Nanobody binding at the strand and helix surface of a PqqD family protein

A surface that mixes strand backbone, hydrophobic side chains and acidic groups poses a chemical problem: a binder must cover the nonpolar parts while replacing the hydrogen bonds that polar groups lose when water is displaced. Here that surface belongs to a PqqD family protein from a Gemmatimonadaceae bacterium, and the binder is a nanobody.

Target sequence: MPLPIPHPDVIARALPDGSVLFHSSTEVYFGLNETGTLIWNALAEGAGSEEALTAAVLTRWPDASAGDVSCHVRELLADLSAEGLVVDPEAGVLRR

Starting nanobody: QVQLVESGGGLVRTGGSLRLSCAASGSISGIYIRKWYRQAPGLQREWIATIYDDGTVYYASSVEGRFTGSRENEETVYLYLNNLEPEDTAVYYCEVSKRGHPLSYWGQGTQVTVSS

Modelled complex:
């Protein structure tokens, strides 16, 4: 199953310890902590699987629990989808 | 889904005071941390205060002693801005998050303008 990609109307700006997301269509702001920012950037670069995201997080924080990281990745993807911050790659095919 | 509204900004003279509020609505049950940030034109966002659910507040050194944060209830926190200076001119933002969670929610901000 392909991972979602960032919604094209979402603008991300870096902060020292994370990032700010702005959904320009809804005019709503969100924040990501350091872990969330790493995952977001990986989605923007075309990460292929939840396993790849988990591996990227463990590379940055090798002392973290793989099971905990995998759970947190899944939870974040669900939250991003629920807030309209990501889209299915197929849904973006017929964009203007 | 959590929605935030900051309010209380405005135009004030040097030495003046304002009270900002951050009202949260939606699914906000649980333990939430509120943070205040500000952003002046051309600068990066600056953290200024963190308000915990137990009422404990931490401040950036740039505002300590002049600004006071407080929790009114589960939905609303305040930031009291005293002895304002022109350098305090910025859009002030509130952020709410559940402790440890990577995604947080922000308001659209409220403008504070301090004139000489």
């Amino acid at each position: 199953m392909p991972l979602p990609i960032p919604h094209p109307d979402v603008i991300a700006r870096a902060l020292p310890d994370g990032s700010v997301l702005f959904h320009s269509s809804t005019e709503v702001y969100f924040g990501l902590n350091e872990t969330g920012t790493l995952i977001w950037n990986a989605l923007a670069e075309g990460a292929g699987s939840e396993e790849a995201l988990t591996a990227a997080v463990l590379t940055r924080w090798p002392d973290a629990s793989a099971g905990d990281v995998s759970c947190h990745v899944r939870e974040l993807l669900a939250d991003l989808s629920a807030e309209g911050l990501v889209v299915d790659p197929e849904a973006g095919v017929l964009r203007r | 889904q959590v929605q935030l509204v900051e309010s209380g900004g405005g135009l004030v003279r040097t030495g003046g005071s304002l009270r900002l509020s951050c009202a949260a609505s939606g699914s906000i049950s649980g333990i939430y941390i509120r943070k205040w940030y500000r952003q002046a034109p051309g600068l990066q966002r600056e953290w200024i205060a963190t308000i915990y659910d137990d009422g404990t507040v931490y401040y950036a050194s740039s505002v300590e002693g002049r600004f006071t944060g407080s929790r009114e209830n589960e939905e609303t926190v305040y930031l009291y801005l005293n002895n304002l200076e022109p350098e305090d001119t910025a859009v002030y933002y509130c952020e709410v998050s559940k402790r440890g969670h990577p995604l947080s929610y922000w308001g659209q901000g409220t403008q504070v303008t301090v004139s000489s």

All structures and outcomes are computed rather than measured, with each edit's effect inferred from how a model rates the predicted interface. Numbering is sequential along each chain and follows no antibody scheme. Each trial edits the parent sequence, meaning the best design so far, and is compared with it.

At the start, binder P102 and S104 in CDR3 and framework W106 pair their backbones with target N33, G31 and Y29, much as neighbouring strands do in a sheet. Between them, binder L103 and Y105 rest against target F30.

Trial 1. With H101R in CDR3, predicted affinity increases. The histidine makes a hydrogen bond to target D79, whereas arginine lies against both E75 and D79 on the target helix and forms salt bridges with them. Its length and dependable positive charge probably suit two carboxylates spaced a helical turn apart. Binder L103 also gains contact with target L85. The edit is carried forward.

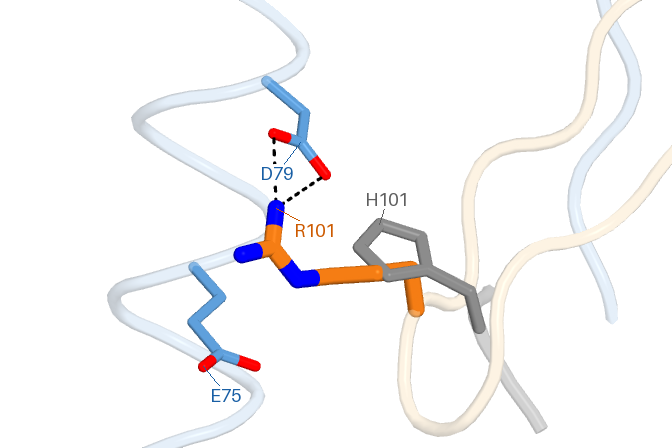
H101R beside target E75 and D79, with the old side chain in gray, the new one in orange and target residues in blue. Dashes in these pictures mark polar contacts in a single prediction; the text follows the consensus of the predictions, so the two can differ.

Trial 2. R101Y and S104W are made together in CDR3, and computed binding goes down sharply. In the parent sequence, R101 pairs with the helix acids and S104 hydrogen-bonds to the backbone of target G31. Neither replacement can be placed reliably. Tyrosine removes the charge and tryptophan may crowd the paired strands, but their effects cannot be separated. Both edits are dropped.

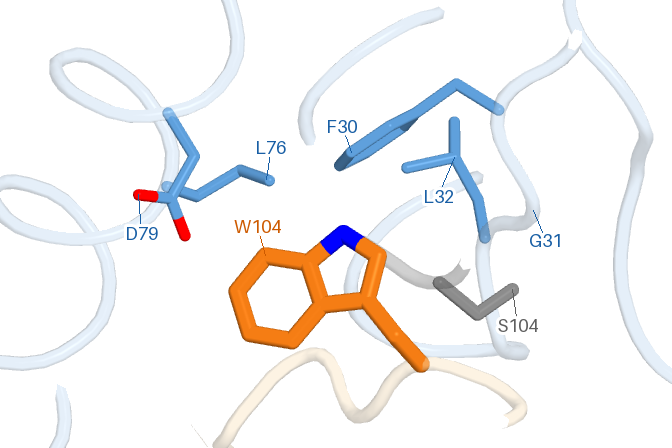
S104W with target F30, G31, L32, L76 and D79.

Trial 3. Combining G100M and S104K in CDR3 greatly decreases predicted affinity. Binder G100 only grazes target H72 and E75, while S104 sits against target G31, and the variant has no trustworthy binding geometry. Losing glycine's backbone freedom or serine's hydroxyl could be responsible, though neither edit is isolated. The parent sequence stands.

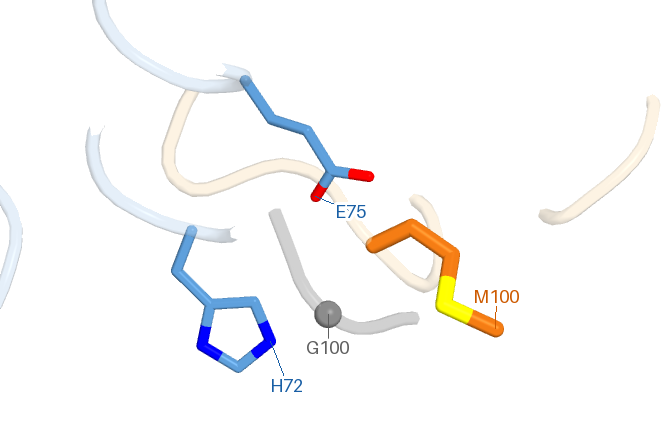
G100M, overlaid on the parent sequence's pose, with target H72 and E75.

Trial 4. After K35Y in CDR1, computed binding goes down. The lysine forms a salt bridge with target D17, and the neutral tyrosine finds no lasting contact in its place. This suggests that a charge pair outside CDR3 contributes to the interface, and K35 stays.

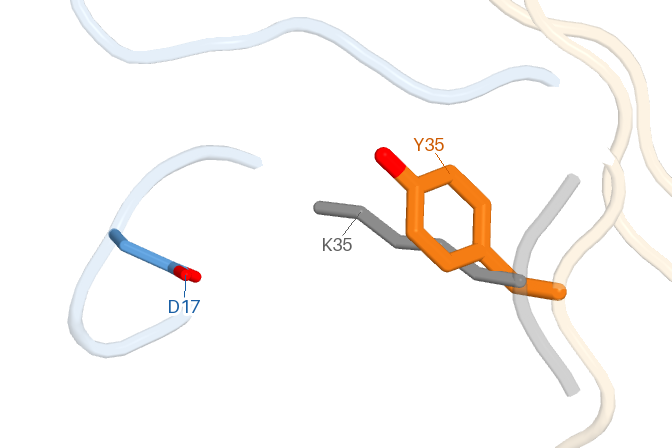
K35Y beside target D17.

Trial 5. The CDR3 edit Y105A brings a large decrease in predicted affinity. Tyrosine lies against target F30 and E83, and with alanine the model cannot settle on a pose. A methyl group presumably covers too little of the surface that the ring buries. Y105 is retained.

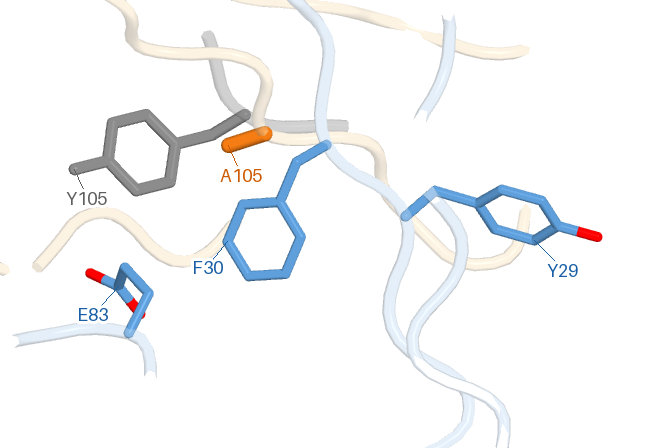
Y105A, superimposed on the parent sequence's pose, with target Y29, F30 and E83.

Trial 6. With L103K in CDR3, computed binding goes far down. Leucine touches target F30, L32, D79 and L85, a mostly hydrophobic group, while the lysine variant's position is uncertain. The likely cost is stripping water from a charged amine in nonpolar surroundings, even with an acid nearby. The edit is discarded.

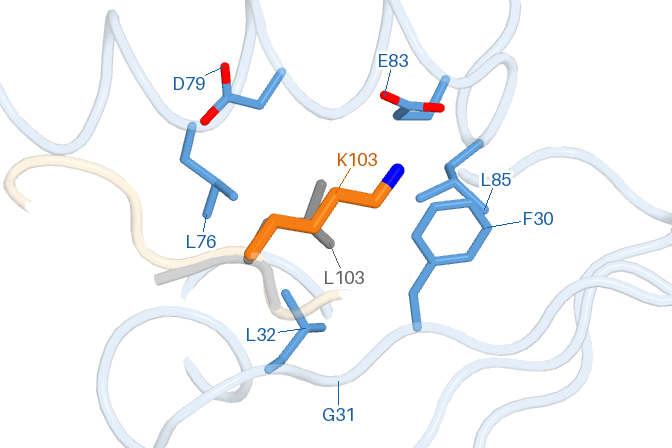
L103K, laid onto the parent sequence's pose, among target F30, G31, L32, L76, D79, E83 and L85.

Trial 7. L103R puts arginine at the same position, and predicted affinity again decreases steeply. No dependable arrangement replaces leucine's contacts with target F30, L32 and L85. The side chain favored at binder position 101 thus fares badly two residues along, probably because its immediate neighbours here are mostly nonpolar. Leucine remains.

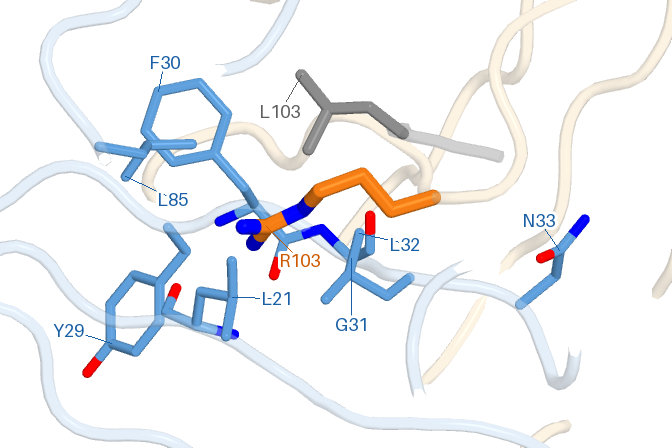
L103R, overlaid on the parent sequence's pose, with target L21, Y29, F30, G31, L32, N33 and L85.

Trial 8. When R34Y in CDR1 accompanies P102S in CDR3, computed binding goes up. Position 34 has no persistent target contact before or after. Serine at 102 keeps proline's backbone pairing with target N33 and its contact with L76, gives up the contact with G36, and adds a hydrogen bond to N33. Binder Q1 loses a backbone hydrogen bond to target E83. The extra bond to N33 is a plausible source of the gain, but an indirect effect of R34Y cannot be excluded. Both edits enter the parent sequence.

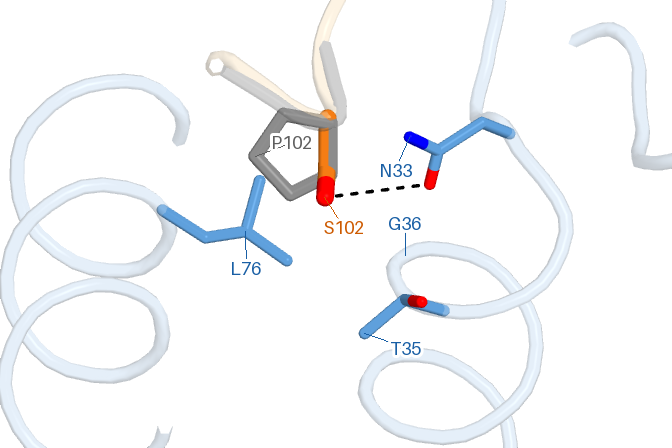
P102S with target N33, T35, G36 and L76.

Trial 9. S29G in CDR1 leaves predicted affinity essentially unchanged. Neither serine nor glycine engages the target consistently, so there is little at the interface to gain or lose. The parent sequence keeps S29.

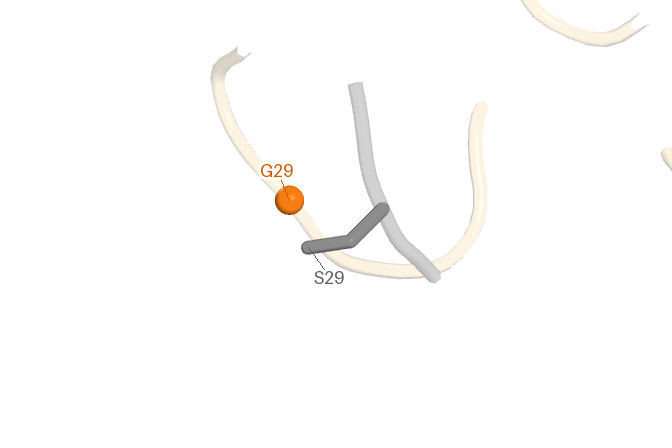
S29G, with no target residue near enough to draw.

Trial 10. The CDR3 pair L103Y and Y105R sends computed binding sharply down. Both original residues touch target F30; L103 also meets target L32 and L85, and Y105 hydrogen-bonds to target E83. The variant cannot be positioned with confidence. Tyrosine may be too bulky for leucine's place, and arginine may be a poor substitute for an aromatic ring, but either edit could dominate. Neither is kept.

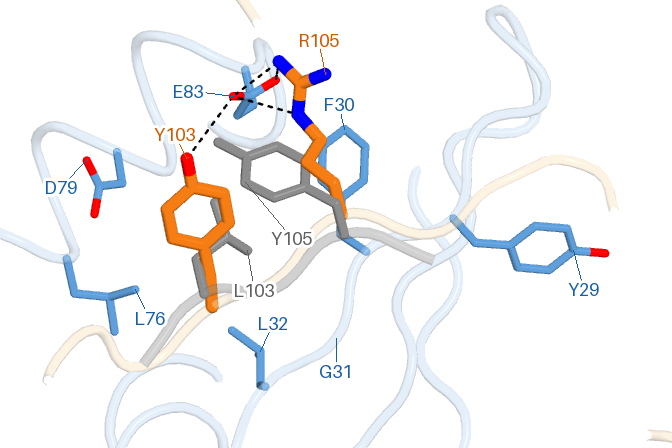
L103Y and Y105R with target Y29, F30, G31, L32, L76, D79 and E83.

Trial 11. With S102Y and S104K in CDR3, predicted affinity decreases. Both positions keep their backbone pairing. Y102 trades serine's extra hydrogen bond to target N33 for one to H72 and spreads over T35, G36 and I39, while K104 loses serine's additional bond to the backbone of target G31. Further along, binder W106 loses its backbone bond to target Y29 and its contact with F30. The larger side chains appear to gain local contact at the expense of the neighbouring strand pairing, and both are set aside.

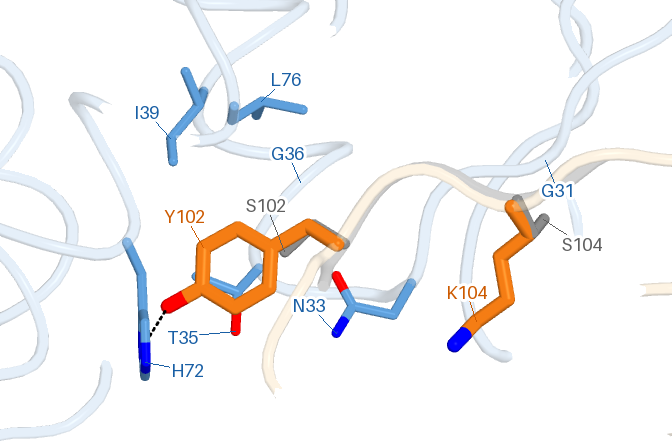
S102Y and S104K with target G31, N33, T35, G36, I39, H72 and L76.

Trial 12. S102R alone, in CDR3, makes computed binding go down by a wide margin. The arginine forms a salt bridge with target E75 and hydrogen bonds with H72 and D79, the latter through its backbone, but serine's bonds to target N33 disappear. Binder R101 loses its hold on E75, and L103 picks up target L76, L80 and E83. The loop seems to shift, with the new arginine taking its neighbour's partner and abandoning the backbone pairing. S102 stays.

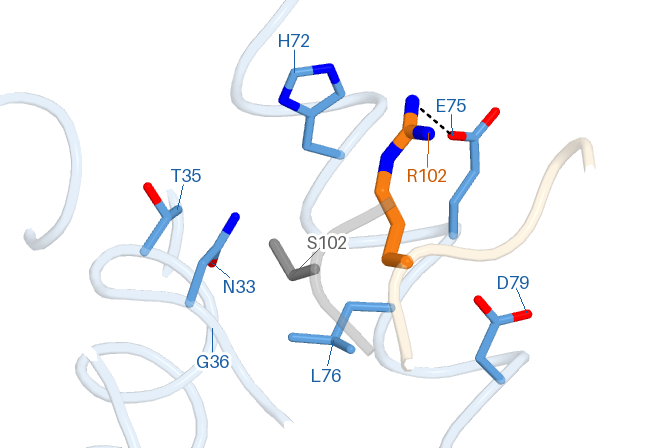
S102R with target N33, T35, G36, H72, E75, L76 and D79.

Trial 13. Y58S in CDR2 and S97G in CDR3 together increase predicted affinity. Neither position has a stable target contact in either form. Elsewhere, binder framework residue Q108 gains a hydrogen bond to the backbone of target E27, and binder Y105 loses its hydrogen bond to target E83. Glycine might let the loop settle differently, but the contacts do not clearly explain the gain or assign it to one edit. Both are carried forward.

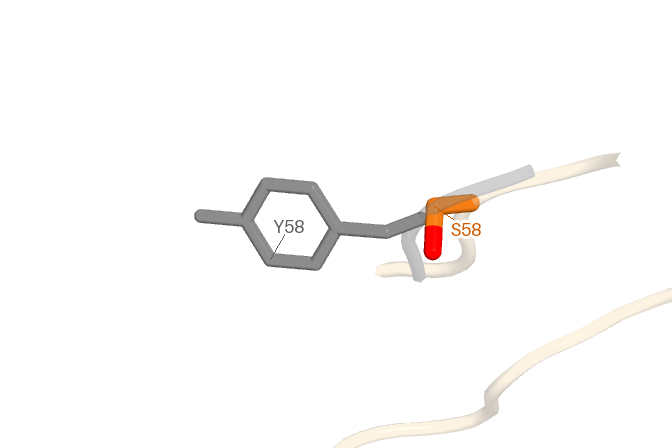
Y58S, with no target residue within drawing distance.

Trial 14. For S29G in CDR1 with K98R in CDR3, computed binding goes down. Position 29 still has no steady partner, while R98 makes a salt bridge to target D79 that lysine lacks. Binder Y105 regains its hydrogen bond to target E83, and binder Q108 loses its bond to target E27. The new salt bridge may add little because D79 already pairs with binder R101, though the cause of the decrease is unclear. The edits are not adopted.

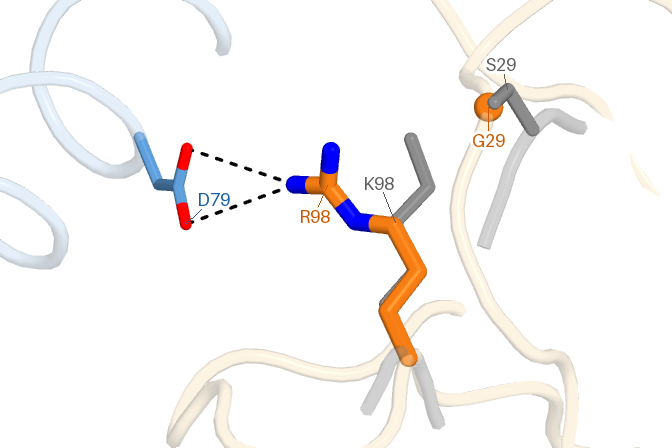
K98R and S29G, with target D79.

Trial 15. Pairing I31D in CDR1 with K98R in CDR3 leaves predicted affinity about level. Neither position holds a target contact before or after, so the R98 salt bridge does not recur. Binder Y105 again recovers its bond to target E83, while binder S104 loses its packing against target G31 and binder Q108 its bond to target E27. That last loss therefore seems insufficient to explain the previous trial. The parent sequence is unchanged.

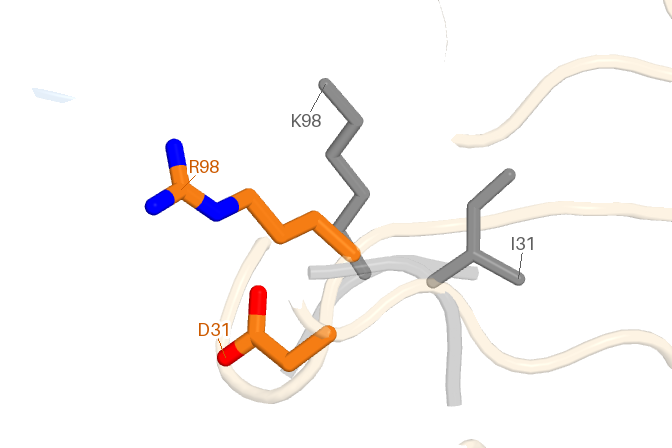
I31D and K98R, with no target residue close enough to show.

Trial 16. S102W and L103Y place adjacent aromatic rings in CDR3, and computed binding goes down steeply. In the parent sequence, S102 bonds to target N33 and L103 nestles against target F30, D79 and L85. No reliable pose emerges for the variant. Crowding between the target's strand and helix is a reasonable guess, although neither edit is tested alone. Both are rejected.

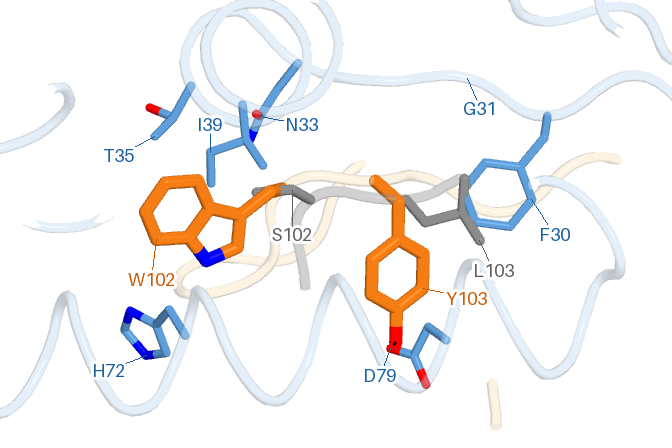
S102W and L103Y with target F30, G31, N33, T35, I39, H72 and D79.

The best design overall comes from trial 13 and carries R34Y, Y58S, S97G, H101R and P102S. Its predicted affinity is far higher than that of the starting nanobody, and its interface is modelled with moderate confidence.

Final nanobody: QVQLVESGGGLVRTGGSLRLSCAASGSISGIYIYKWYRQAPGLQREWIATIYDDGTVSYASSVEGRFTGSRENEETVYLYLNNLEPEDTAVYYCEVGKRGRSLSYWGQGTQVTVSS

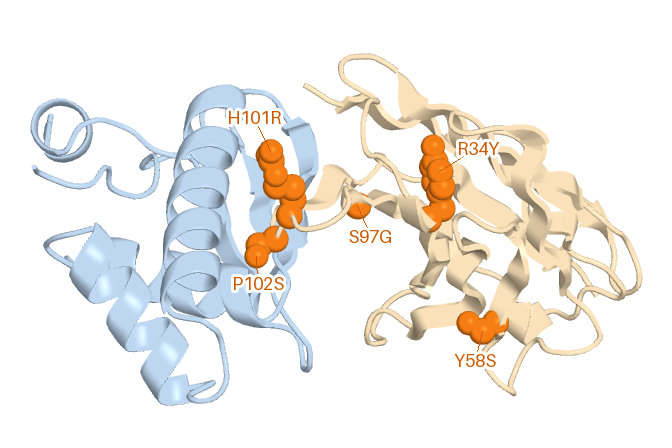
The final complex, with the target in pale blue, the binder in pale orange and side chains that differ from the start as orange spheres.

Against this target, the predictions favor a binder whose positions 102, 104 and 106 pair backbone to backbone with target N33, G31 and Y29. Small hydrogen-bonding serines suit 102 and 104, while leucine at 103, tyrosine at 105 and tryptophan at 106 gather around target F30. Positive charge is favored in particular places: arginine at binder 101 for target E75 and D79, and lysine at binder 35, which can reach target D17.

The predictions argue against positive charge at 103, arginine at 102 and trimming 105 to alanine. They also disfavor bulkier residues across 102 to 104, although the evidence for aromatic rings there comes only from paired edits. In these models, extra side-chain contacts do not pay when the backbone pairing is lost along the way.